# Sequence variants of a nanobody against a bacterial DUF4242 protein

The target is a bacterial DUF4242 domain-containing protein.

Target sequence: MPRYLIERDLPGAANLTTEDLAKIARTSNDAVASLGVPYTWVTSYVAGDKIYCVHEAQDAETIREHARRGGFPCTLVAEVTNEFGPQTADLMPAR

Starting nanobody, numbered sequentially along the chain: EVQLVESGGGLVQPGRSLTLSCAASGFIVSKNTVGWYRQAPGKQRELVAAIFSKIANYADSVKGRFTISRDNAKNSIYLQMNSLRPEDTALYYCAKANENVLFWPAAEDVAYWGQGTQVTVSS

All structures and binding outcomes described here come from computation rather than experiment.

## 1. F103Y

The starting nanobody serves as the template. F103Y alters its CDR3 residue Phe103, which lies against target Leu10, Ile24, Phe72 and Pro73 and shares a backbone hydrogen bond with Gly71. As modeled, the mutation appears to impair binding severely. No reliable binding arrangement emerges, possibly because this hydrophobic patch cannot accommodate the added hydroxyl.

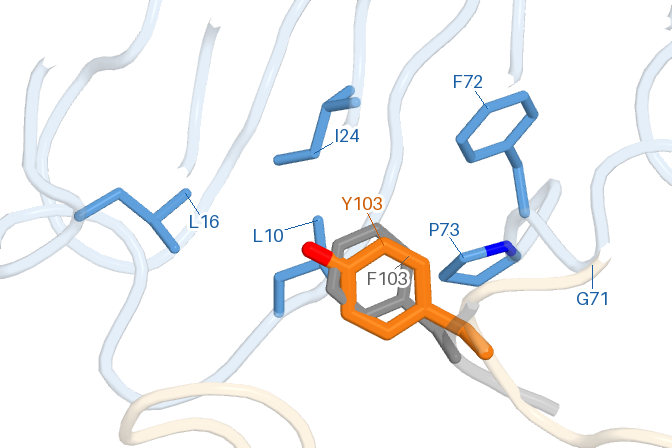
F103Y, with the old side chain gray, the new one orange, and target Leu10, Leu16, Ile24, Gly71, Phe72 and Pro73 blue. In every panel, a dashed line is a polar contact in that particular model; a bond that most other predictions lack is treated as absent in the text.

## 2. N100Y

N100Y enlarges CDR3 residue Asn100, which only grazes target Thr27, Arg69 and Gly70. According to the structural model, binding is essentially unaffected, and the template stays. Tyrosine also brushes target Asp30, but its contacts all remain marginal, which probably explains why the ring adds little.

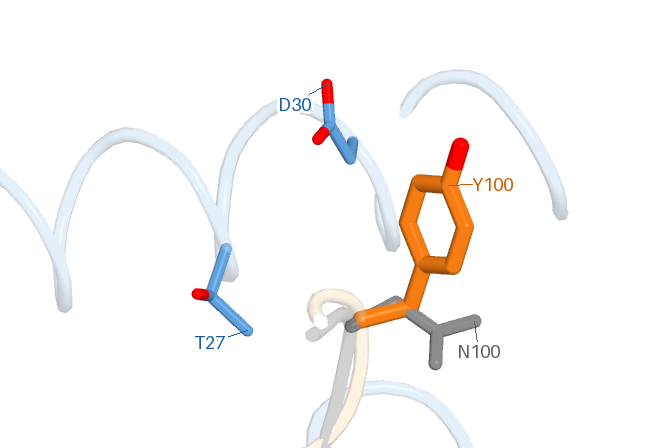
N100Y beside target Thr27 and Asp30.

## 3. F103L

F103L puts an aliphatic side chain where the binder's Phe103 meets target Leu10, Ile24, Phe72 and Pro73. The change is predicted to hurt binding. Leucine keeps the backbone bond but no longer reaches Ile24, and binder Leu102 loses target Thr27. Hydrophobicity alone seems insufficient without the reach of the ring.

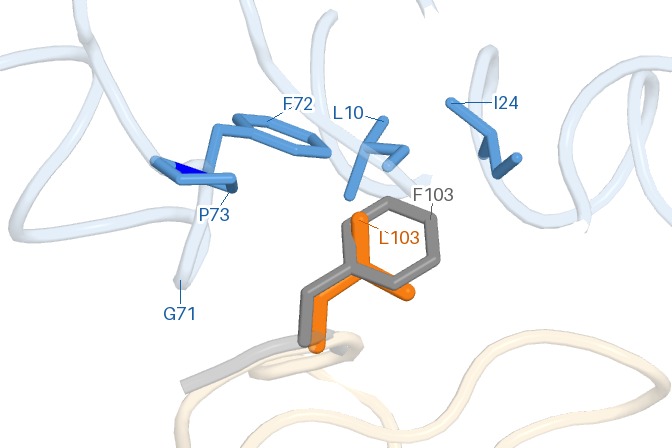
F103L with target Leu10, Ile24, Gly71, Phe72 and Pro73.

## 4. N100T

N100T replaces binder Asn100, in glancing contact with target Thr27, Arg69 and Gly70. The modeled design appears to bind about as well as the template, which is retained. Threonine makes the same faint contacts. Binder Leu102 again loses target Thr27, suggesting that this loss alone costs little.

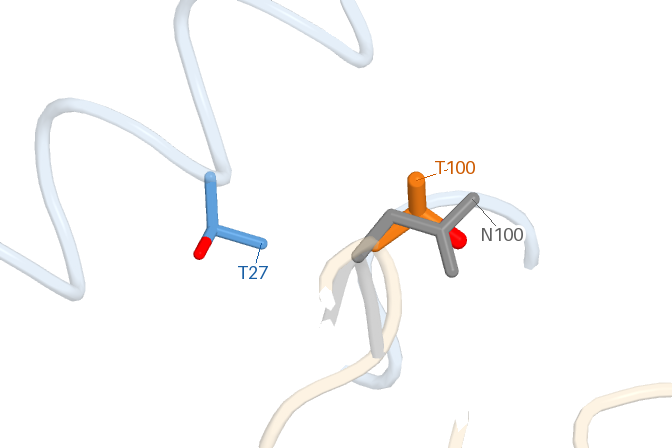
N100T beside target Thr27.

## 5. N57T

N57T changes CDR2 residue Asn57, which skims target Asp9, Leu10 and Pro11. According to the structural model, the mutation increases binding, and this design becomes the template. Threonine retains only a light touch on Leu10, so the contacts do not explain the gain.

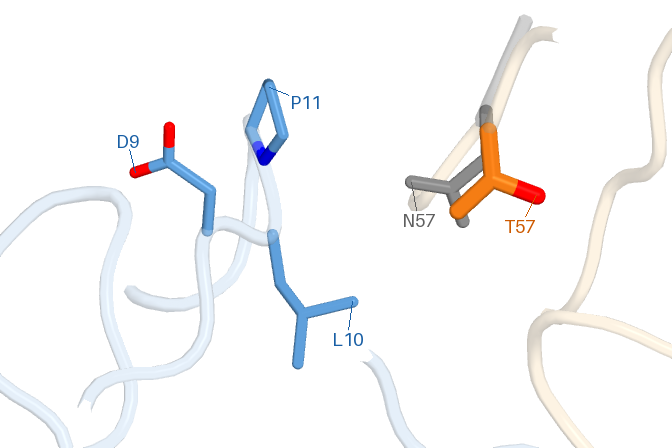
N57T near target Asp9, Leu10 and Pro11.

## 6. S53I

S53I removes the hydroxyl of CDR2 residue Ser53, which hydrogen-bonds to target Asp20. The change hurts predicted binding. Isoleucine rests against target Leu16 and Asp20 without that bond, and binder Leu102 loses target Lys23. A bulkier, nonpolar group is probably a poor neighbor for the carboxylate.

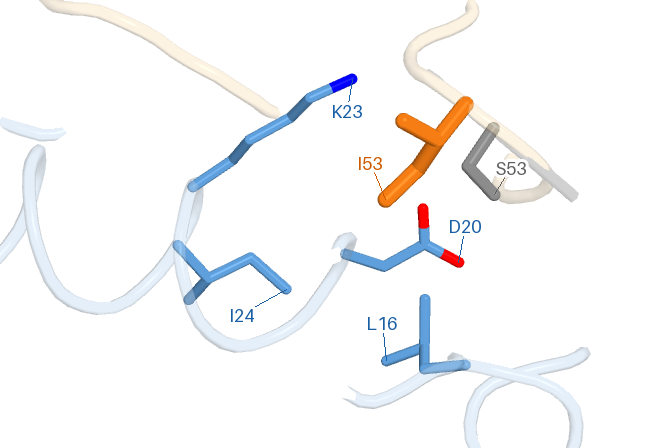
S53I with target Leu16, Asp20, Lys23 and Ile24.

## 7. I55Q

I55Q introduces an amide at CDR2 residue Ile55, which in the template contacts target Leu10, Ala13 and Leu16. In the model, it appears to impair binding greatly. The nanobody cannot be placed with confidence, plausibly because a flexible polar side chain suits these nonpolar residues badly.

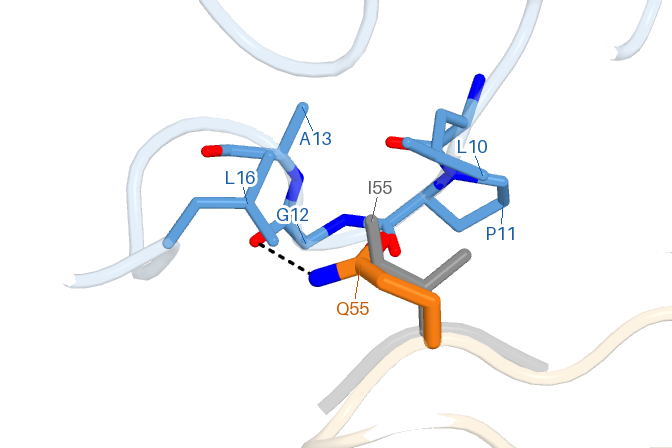
I55Q with target Leu10, Pro11, Gly12, Ala13 and Leu16.

## 8. W104Y

W104Y alters CDR3 residue Trp104, whose backbone hydrogen-bonds to that of target Gly71. The structural model indicates increased binding, and the mutation joins N57T in the template. Tyrosine keeps the bond and adds contact with target Pro73, although binder Ile55 loses target Leu10. Aromatic rings pair well with proline, which may account for the gain.

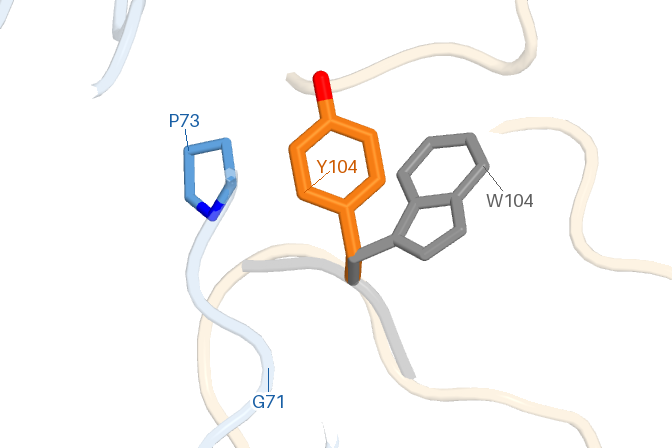
W104Y beside target Gly71 and Pro73.

## 9. S53H

S53H places an imidazole at binder Ser53, the hydrogen-bond partner of target Asp20. The change is expected to hurt binding. Yet histidine both bonds to and presses against Asp20, and binder Ile55 regains target Leu10, so the contacts offer no clear cause. Taken with S53I, the result suggests that this position prefers a small residue.

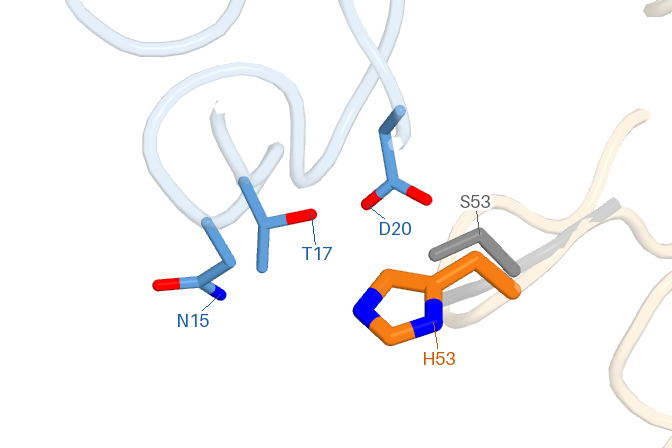
S53H with target Asn15, Thr17 and Asp20.

## 10. F52W+K54Q

F52W+K54Q changes two CDR2 residues: Phe52 leans on target Lys23, and Lys54 grazes target Asn15. Modeled together, the mutations appear to enhance binding, and both enter the template.

Trp52 spans target Asp20, Lys23 and Ile24, while Gln54 only brushes target Asn15, Thr17 and Asp20. Binder Ile55 recovers target Leu10, and binder Glu99 takes over from binder Lys31 in making a backbone hydrogen bond to target Lys23. The backbone bond between binder Phe103 and target Gly71 disappears. Broader coverage of the helix by the indole is a plausible cause, but this design cannot separate the two mutations.

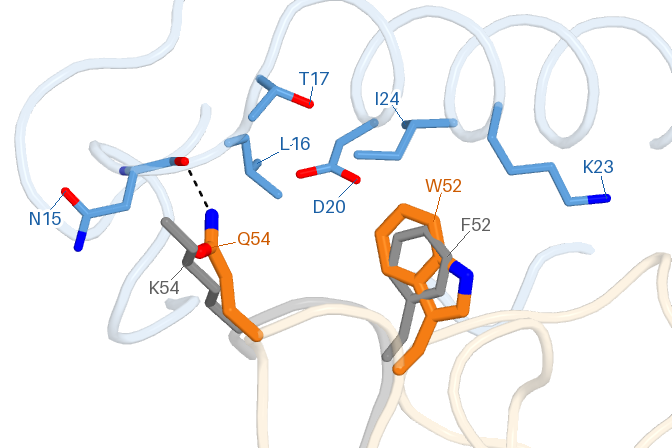
F52W+K54Q with target Asn15, Leu16, Thr17, Asp20, Lys23 and Ile24.

## 11. Y104F

Y104F removes the hydroxyl from binder Tyr104, which contacts target Pro73 and bonds to the Gly71 backbone. According to the structural model, binding decreases sharply. The backbone bond persists, and binder Phe103 regains its own, but the Pro73 contact is lost. The hydroxyl may help position the ring, although no hydrogen bond from it to the target is seen.

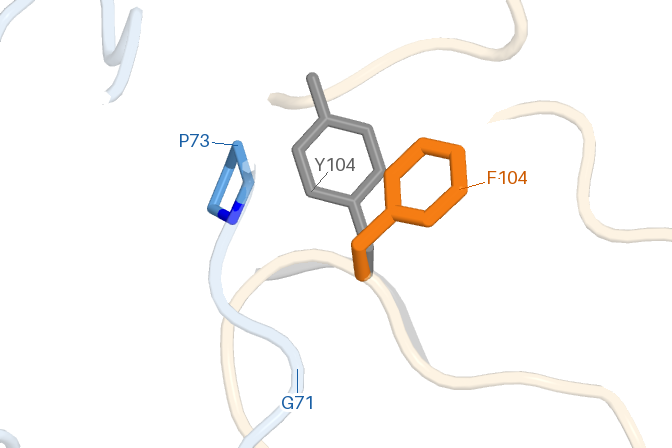
Y104F beside target Gly71 and Pro73.

## 12. Y104W

Y104W restores tryptophan where binder Tyr104 engages target Gly71 and Pro73. The change hurts computed binding, though less than Y104F. Again both binder residues 103 and 104 bond to Gly71, while position 104 loses Pro73. This supports a role for tyrosine's contact with the proline, without explaining why phenylalanine fares worse than tryptophan.

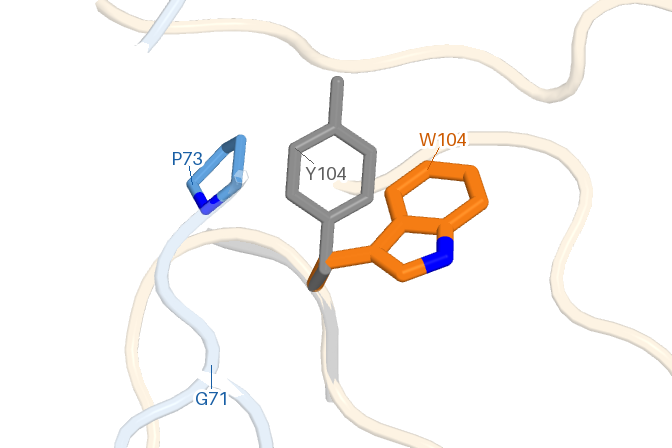
Y104W beside target Gly71 and Pro73.

## 13. F103S

F103S strips the ring from binder Phe103, which still lies against target Leu10, Ile24, Phe72 and Pro73. The modeled mutation appears to impair binding severely, leaving no dependable complex. Serine is presumably too small and polar for the patch. With F103Y and F103L, this points to a need for a large, wholly nonpolar side chain.

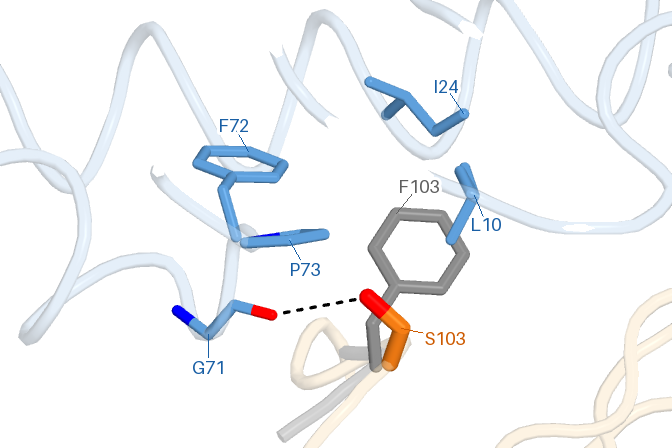
F103S with target Leu10, Ile24, Gly71, Phe72 and Pro73.

## 14. L102W

L102W enlarges CDR3 residue Leu102, which sits against target Lys23, Ile24 and Thr27 and shares a backbone hydrogen bond with Gly70. According to the structural model, binding falls steeply. No trustworthy pose is found, perhaps because the indole cannot fit against the helix without displacing the binder's loop.

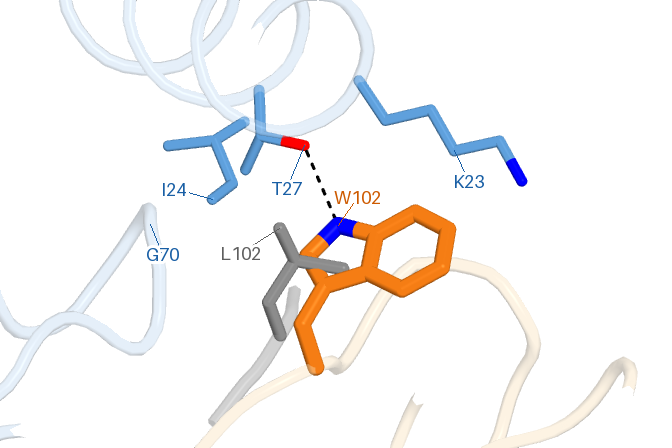
L102W with target Lys23, Ile24, Thr27 and Gly70.

## 15. V101G

V101G deletes the side chain of CDR3 residue Val101, which rests on target Gly70. The change is predicted to hurt binding greatly, and the nanobody's placement becomes uncertain. Besides removing a contact, glycine may loosen the loop that presents binder Leu102 and Phe103.

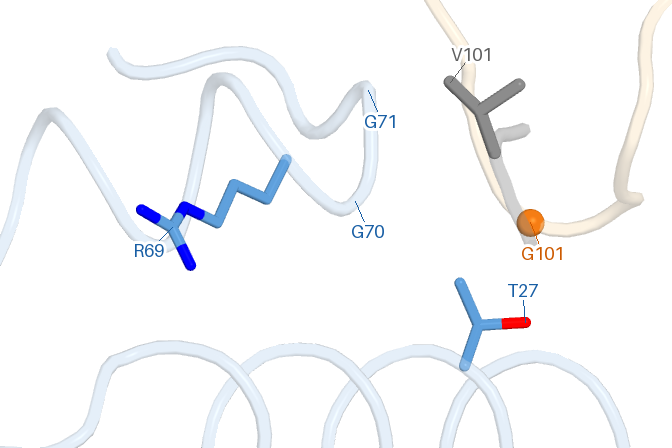
V101G laid onto the template's pose, with target Thr27, Arg69, Gly70 and Gly71.

## 16. Q54K+A97I

Q54K+A97I alters binder Gln54, which skims target Asn15, Thr17 and Asp20, and CDR3 residue Ala97, which has no stable target contact. The pair appears roughly neutral for modeled binding and is not carried forward. Lys54 contacts target Asn15 and forms a salt bridge with Asp20, Ile97 makes no steady contact, and binder Val101 loses target Gly70. Gains and losses may cancel, but neither mutation's effect is isolated.

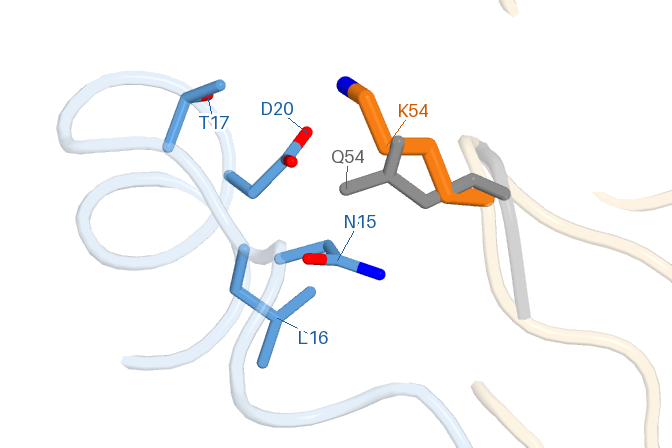
Q54K with target Asn15, Leu16, Thr17 and Asp20.

## The final design and the target's preferences

The best design is design 10, which carries F52W+K54Q+N57T+W104Y and is predicted to bind far better than the starting nanobody, with a confidently modeled interface.

Final sequence: EVQLVESGGGLVQPGRSLTLSCAASGFIVSKNTVGWYRQAPGKQRELVAAIWSQIATYADSVKGRFTISRDNAKNSIYLQMNSLRPEDTALYYCAKANENVLFYPAAEDVAYWGQGTQVTVSS

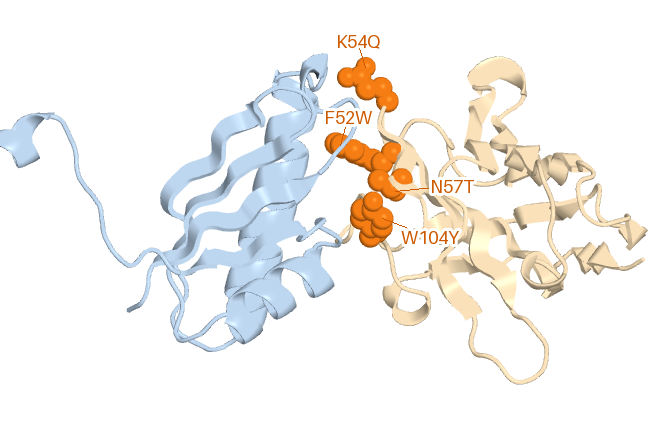
The final complex, with the target pale blue, the binder pale orange, and side chains that differ from the start as orange spheres.

The predictions favor a largely hydrophobic interface carried by CDR3 and CDR2. In CDR3, they favor valine at 101 against target Gly70, leucine at 102 against target Lys23, Ile24 and Thr27, phenylalanine at 103 on the target's Leu10, Ile24, Phe72 and Pro73 patch, and tyrosine at 104 beside Pro73. Backbone hydrogen bonds tie this loop to target Gly70 and Gly71.

In CDR2, they favor a small hydrogen-bonding serine at 53 facing target Asp20, a nonpolar isoleucine at 55 against target Leu10 and Leu16, and, for unclear reasons, threonine at 57. Tryptophan at 52 covers the target helix, though its benefit is seen only together with K54Q. Binder position 100 tolerates both replacements tried.

The predictions disfavor added polarity at binder positions 55 and 103, a smaller side chain at 103, extra bulk at 53 and 102, glycine at 101, and phenylalanine or tryptophan at 104.